Student: The target is a winged helix-turn-helix domain-containing protein from Coriobacteriales: MNGRPVELARKDFDIVALLAKRPGQVFDRAMVHDLAWDEPGDPSVVTEHIRRIRRAFAQAGCETDPIATQWGVGYSWRA

The starting nanobody, numbered sequentially along its chain, is: DVQLVESGGGLVQPGGSLRLSCAASESIFSGNNMAWYRQGPGEQRELVAVIPTGGFSVYADSVKGRFTISRDNAKNMVYLLMSNLRPEDTAVYYCNRLDEEPWGQGTQVTVSS

In silico complex, binder last:
């Protein structure tokens, strides 16, 4: 699996980098938006970005989704 | 006492290839997701590729299909194989554990005809 490419648009890539920096830390949608975007906006867009990221990992053959949804709270990178 | 040393940069013509290396201390490398960044003239440092400890490599769209990140956990090394280089890839390249101190001095890559 090492070196298998997952190619992401810039914003999706920025979100991956944010989550992967602190494995296990839960980021709610507002935190993801605040940290990955340079200006205020609607945090609800984060859900679509997470879906696209997950699709990209699945297409690359990732058996385990590296992003966990913490019900009612947010998202984390699996530790 | 914690160090990152990037190497392998140089002057290359468009379409050329380079392989960058990063030697990291165990405290920086072990157990951490690693990444390559680059900083072009007058630009902010941008993330180029990420290699998680046990996961897939992840790339910025701008380098899609041209760059390959890899790691050697036994040697605490991270690599970036760059192919089909373009003038816009000209930058100082840094490896890091995802935007945390310390940073190395970087290695200059210049793509010019």
């Amino acid at each position: 699996m090492n070196g298998r490419p997952v190619e992401l648009a810039r914003k999706d890539f920025d979100i991956v980098a944010l989550l992967a920096k602190r494995p296990g830390q839960v980021f709610d949608r507002a935190m993801v938006h605040d940290l990955a975007w340079d200006e205020p906006g609607d945090p609800s867009v984060v859900t679509e970005h997470i879906r696209r990221i997950r699709r990209a990992f699945a297409q690359a053959g990732c058996e385990t989704d590296p992003i966990a949804t913490q019900w009612g709270v947010g998202y984390s990178w699996r530790a | 006492d914690v160090q990152l040393v990037e190497s392998g940069g140089g002057l290359v013509q468009p379409g050329g290839s380079l392989r960058l290396s990063c030697a990291a201390s165990e405290s920086i490398f072990s157990g951490n997701n690693m990444a390559w960044y680059r900083q072009g003239p007058g630009e902010q440092r941008e993330l180029v590729a990420v290699i998680p400890t046990g996961g897939f490599s992840v790339y910025a769209d701008s380098v899609k299909g041209r760059f390959t990140i890899s790691r050697d956990n036994a040697k605490n090394m991270v690599y970036l194989l760059m192919s089909n280089l373009r003038p816009e890839d000209t930058a100082v390249y840094y490896c890091n554990r995802l935007d945390e101190e310390p940073w190395g001095q970087g290695t200059q890559v210049t793509v010019s005809s």

Tutor: All structures and outcomes here come from computation, not experiment.

Student: Does Tyr59→Lys, in the binder's CDR2, weaken predicted binding?

Tutor: The starting design has no reliable pose, so Tyr59 has no known partners. The variant is predicted to be about equally effective. It also lacks a reliable pose, and the parent sequence stays.

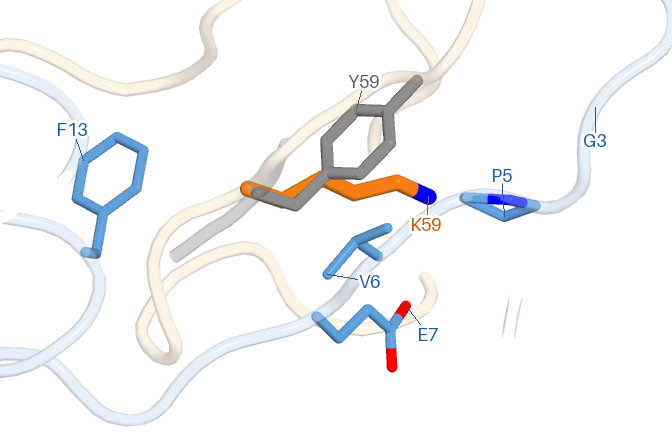
Tyr59→Lys, with the old side chain gray, the new one orange, and target residues including Pro5, Val6 and Glu7 blue. The close-ups each come from a single predicted structure, whose polar contacts are dashed; the text follows the consensus of the predictions, so the two can differ.

Student: Claim: Asp99→Tyr, in CDR3, binds about as well as the parent sequence. True or false?

Tutor: Asp99's contacts are unknown too. False; predicted binding is worse. A negative charge gives way to an aromatic ring, but no dependable pose shows why that hurts.

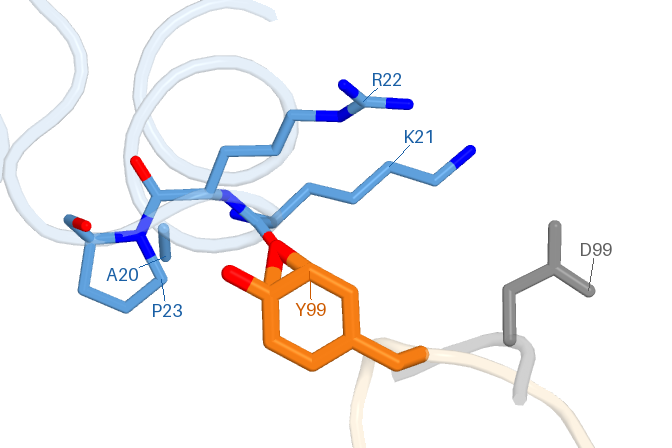
Asp99→Tyr with target Ala20, Lys21 and Arg22, the old binder laid onto the new pose.

Student: Is Asp99→Trp an upgrade?

Tutor: No, a predicted downgrade, again without a clear pose. Both aromatics fare worse, suggesting this position prefers something small or acidic.

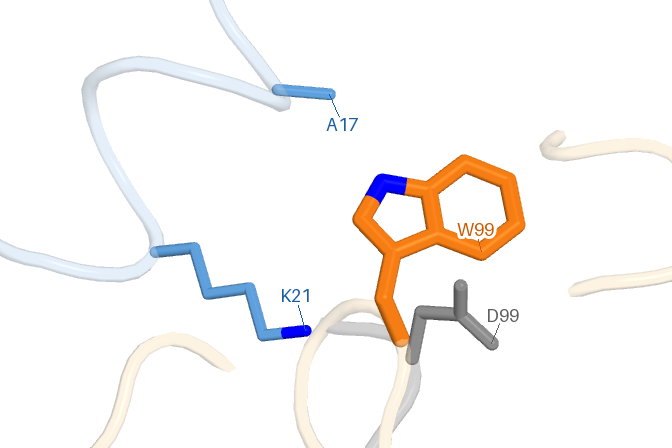
Asp99→Trp with target Ala17 and Lys21.

Student: Does Asn33→Phe + Tyr59→Ser, spanning CDR1 and CDR2, make the binder less effective?

Tutor: Neither original residue has established contacts. Yes, less effective in the prediction. The pose stays uncertain, and neither substitution can be singled out.

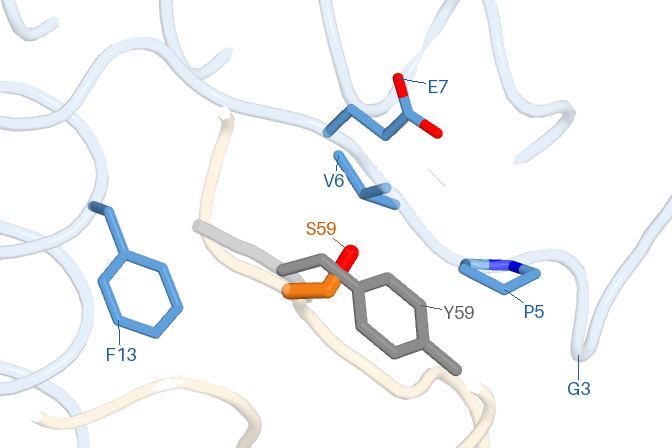
Tyr59→Ser with target Pro5, Val6 and Glu7.

Student: True or false: Asn33→Phe + Phe56→Met binds about like the parent sequence.

Tutor: Phe56, in CDR2, has no assignable partners either. False; the variant is predicted to bind worse, with no reliable pose. Both pairs contain Phe33, but it is never tested alone.

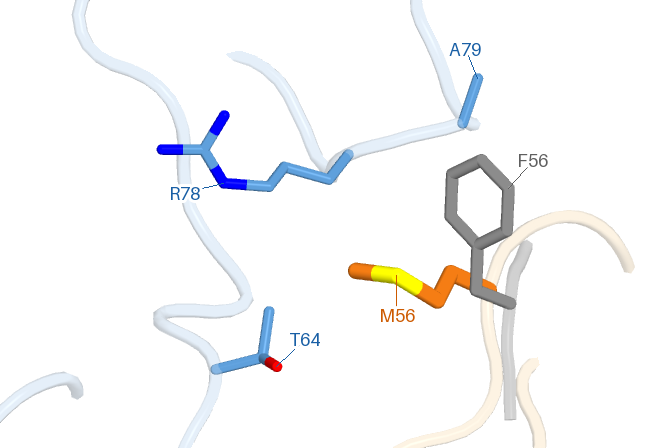
Phe56→Met with target Thr64, Arg78 and Ala79, the old binder laid onto the new pose.

Student: Is Phe56→Glu by itself an upgrade?

Tutor: No, it is a computed downgrade. Losing a hydrophobic ring for a charge may be the cause, though no trustworthy contacts confirm that.

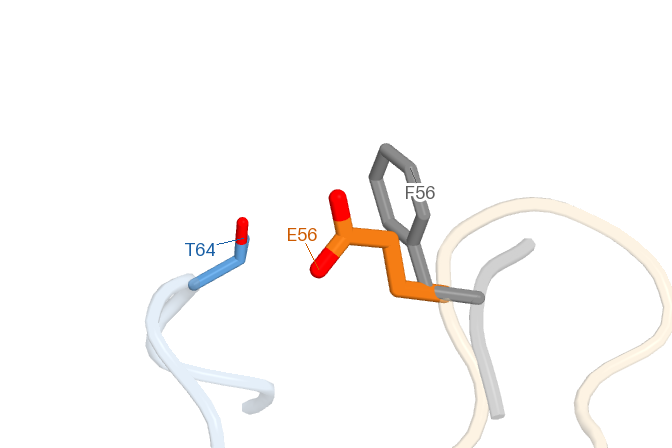
Phe56→Glu with target Thr64, the old binder laid onto the new pose.

Student: Does Gly54→Asn, also in CDR2, leave the binder less effective?

Tutor: Gly54 has no known contacts. No, it is predicted to be far more effective, and becomes the parent sequence. A defined pose appears, with Asn54 grazing target Phe57, Cys62, Pro66 and Trp77. Such light contact hardly explains the gain; asparagine may instead favor a loop shape that fits.

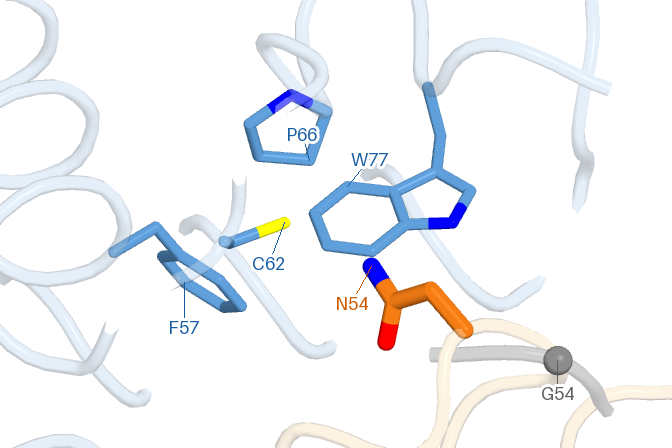
Gly54→Asn with target Phe57, Cys62, Pro66 and Trp77.

Student: Claim: Ile51→Arg, in CDR2, leaves binding about the same.

Tutor: Ile51 only brushes target Met1 and Gly3. False; predicted binding is worse. Arg51 rests against Gly3, and binder Val50 gains target Phe13, so contacts don't explain the loss. Isoleucine may support the nanobody's own fold.

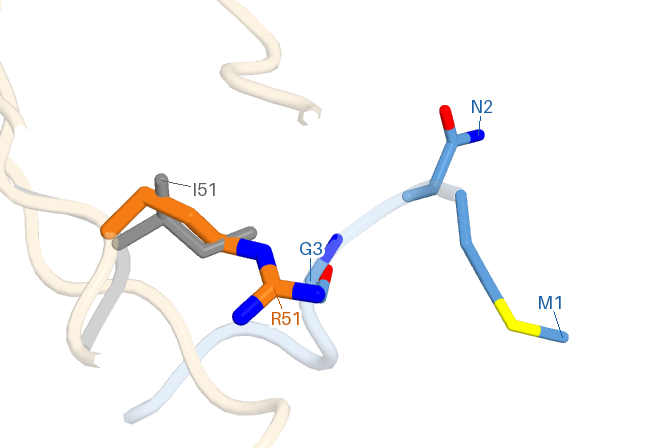
Ile51→Arg with target Met1, Asn2 and Gly3.

Student: Is Ser57→Asp an upgrade on the parent sequence?

Tutor: This CDR2 serine lies against target Gly3 and pairs its backbone with Arg4 and Val6. No, the prediction is a large downgrade. Asp57 keeps only the Val6 bond. Binder Gly55 loses its backbone bond to target Arg4, and Phe56 leaves Arg4 and Val6. Binder Tyr59 gains backbone bonds to Val6 and Leu8, suggesting the pairing shifts unfavorably, perhaps because a carboxylate sits poorly beside backbone carbonyls.

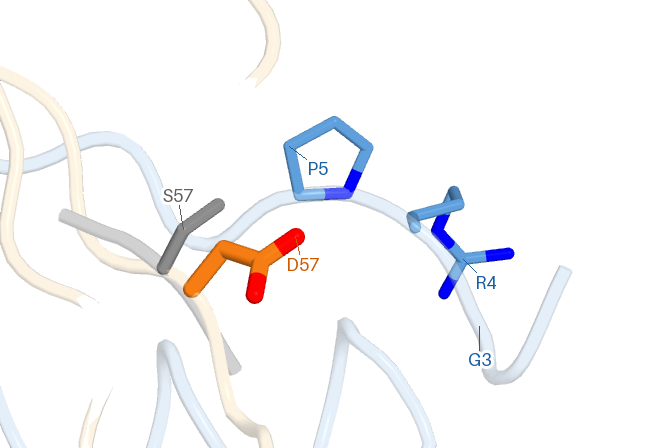
Ser57→Asp with target Gly3, Arg4 and Pro5.

Student: Does Thr53→Val + Leu98→Glu reduce effectiveness?

Tutor: Thr53, in CDR2, skims target Met1, while Leu98, in CDR3, presses against Ala20 and Lys21. Yes, predicted binding is far weaker, and no reliable pose remains. Putting a charge into Leu98's nonpolar contact is a plausible cause, but Val53 may contribute.

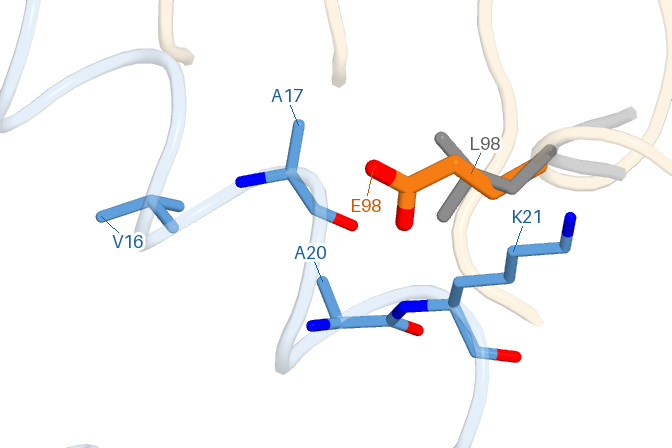
Leu98→Glu with target Val16, Ala17, Ala20 and Lys21, the variant laid onto the earlier design's pose.

Student: True or false: Phe56→Ile + Val58→Lys matches the parent sequence.

Tutor: Phe56 nestles among target Arg4, Val6, Phe57, Ala60, Gly61 and Cys62. Its CDR2 neighbor Val58 meets Leu8, Phe13 and Phe57. False; the variant is modelled as far worse and has no dependable pose. Shrinking one side chain and charging the other probably spoils this largely hydrophobic interface, though their shares are unknown.

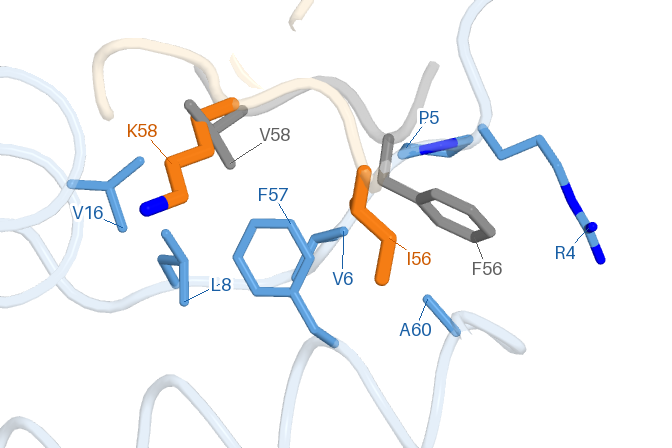
Phe56→Ile + Val58→Lys with target Val6, Leu8, Phe57 and Ala60, the variant laid onto the earlier design's pose.

Student: Is Pro52→Ile + Phe56→Gln an upgrade?

Tutor: Pro52, in CDR2, leans on target Trp77, and Phe56 occupies the pocket just described. No, it is a large predicted downgrade. Ile52 keeps Trp77. Gln56 retains target Val6, Phe57 and Cys62 and hydrogen-bonds to Ala60's backbone, but binder Gly55 and Ser57 lose their backbone bonds to Arg4. One polar bond probably cannot replace the ring, although Ile52's effect is not isolated.

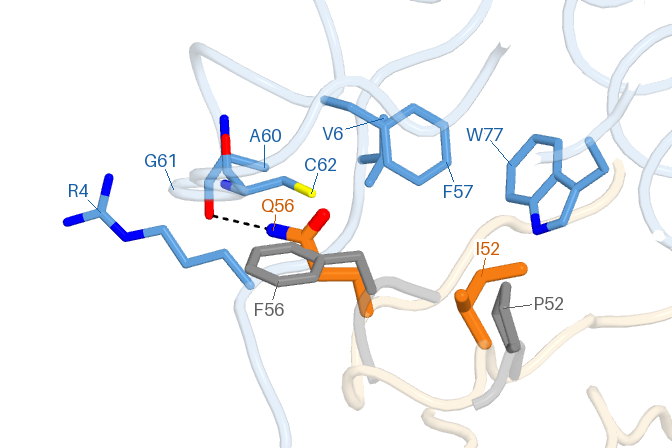
Pro52→Ile + Phe56→Gln with target Arg4, Val6, Phe57, Ala60 and Trp77.

Student: Does Pro52→Phe + Glu100→Asn make the binder less effective?

Tutor: Besides Pro52's contact with target Trp77, there is a salt bridge from Glu100, in CDR3, to target Arg22. No, the pair is predicted to be more effective and is carried forward. Phe52 reaches target Val16, Ala20, Phe57 and Trp77, while Asn100 has no lasting contact. Binder Asp99 loses its bridge to Lys21, and Val58 leaves target Phe57. Broader hydrophobic packing may outweigh those losses, but neither substitution is tested alone.

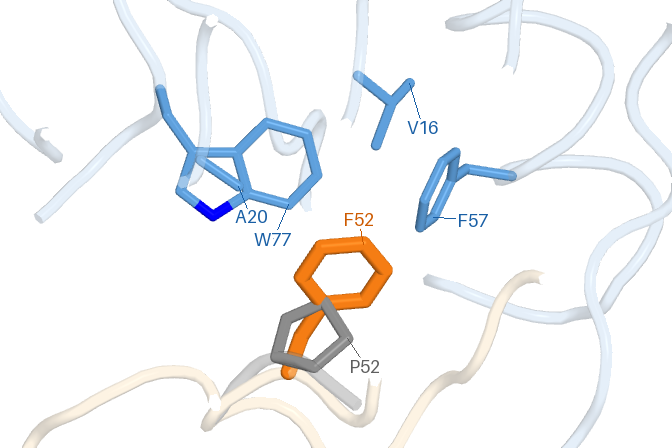
Pro52→Phe with target Val16, Ala20, Phe57 and Trp77.

Student: Claim: Val58→Trp binds about as well as this parent sequence.

Tutor: Val58 now sits against target Leu8 and Phe13. False; predicted binding is far worse. Trp58 keeps both partners, but binder Ser57 loses hydrogen bonds to the backbone of target Gly3 and Arg4. Binder Lys64 trades its bond to Leu8's backbone for a salt bridge with Glu7. The bulky ring probably pushes the chains out of alignment.

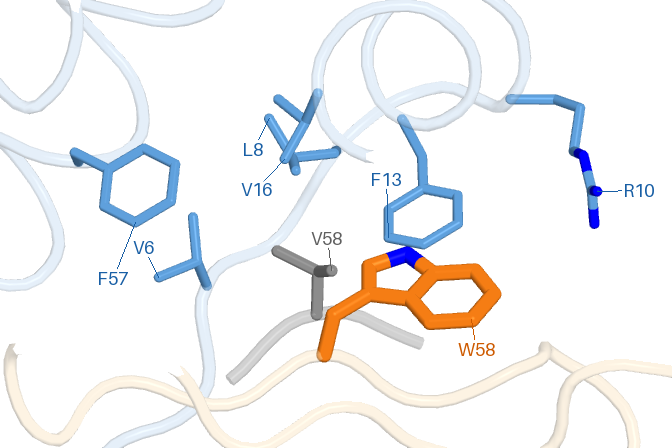
Val58→Trp with target Val6, Leu8, Phe13 and Phe57.

Student: Is Tyr59→Pro an upgrade?

Tutor: Tyr59 lies against target Pro5. No, it is a sideways move in the prediction, so the parent sequence stays. Pro59 lightly touches target Pro5, Val6 and Phe13. Binder Val58 regains target Phe57 as Phe56 loses it, and Gly55's backbone bond to Arg4 goes. These shifts may roughly cancel.

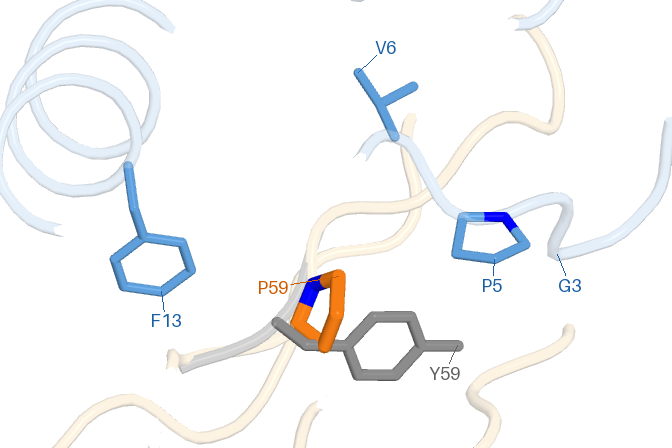
Tyr59→Pro with target Pro5, Val6 and Phe13.

Student: Does Tyr59→Phe, at that same contact with target Pro5, weaken the binder?

Tutor: No, it is predicted to bind better and is kept. Phe59 still rests on Pro5, so contacts don't explain the gain. Shedding the hydroxyl while keeping the ring may suit this nonpolar partner. Since proline here, and lysine earlier, change little, the ring seems a refinement rather than a requirement.

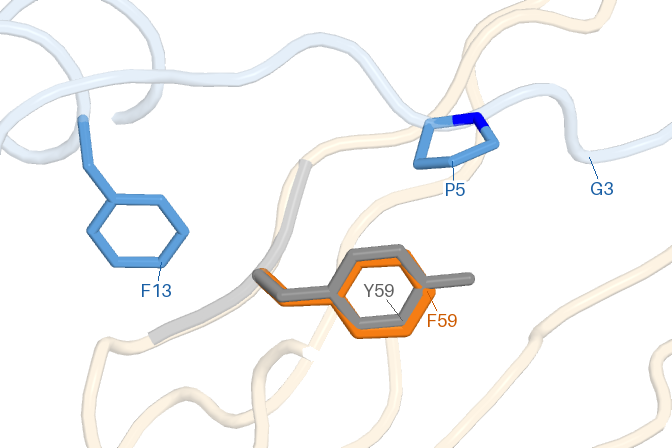
Tyr59→Phe with target Gly3, Pro5 and Phe13.

Student: Which design comes out best overall?

Tutor: The one carrying Pro52→Phe + Gly54→Asn + Tyr59→Phe + Glu100→Asn. It has a confidently modelled interface and far better predicted binding than the start. Its sequence is: DVQLVESGGGLVQPGGSLRLSCAASESIFSGNNMAWYRQGPGEQRELVAVIFTNGFSVFADSVKGRFTISRDNAKNMVYLLMSNLRPEDTAVYYCNRLDNEPWGQGTQVTVSS

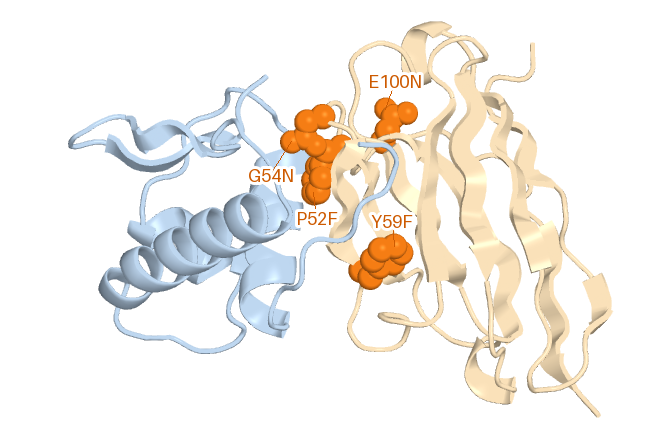
The final complex, with the target pale blue, the binder pale orange and side chains differing from the start as orange spheres.

Student: What does this target want from a binder?

Tutor: The predictions favor a CDR2 that pairs with the backbone of the target's N-terminal stretch, through Gly55 and a small, neutral Ser57, with Asn54 perhaps shaping the loop. Hydrophobic side chains flank that pairing: Phe56 in the pocket around target Val6, Phe57 and Cys62, Phe52 between Val16, Ala20, Phe57 and Trp77, compact Val58 on Leu8 and Phe13, and Phe59 on Pro5. Framework Leu47 and Ala60 also cover target Phe13.

At the helix end, binder Leu98 meets target Ala20 and Lys21, and Asn33 hydrogen-bonds to Ala20's backbone. Acidic Asp99 bridges to Lys21 and Arg22 in the final model, which may explain why aromatics fare poorly there.

The predictions disfavor arginine at binder position 51, an acid at 56 or 57, and tryptophan at 58. Paired substitutions also caution against losing the ring at 56, placing a charge at 58 or 98, or putting phenylalanine at 33.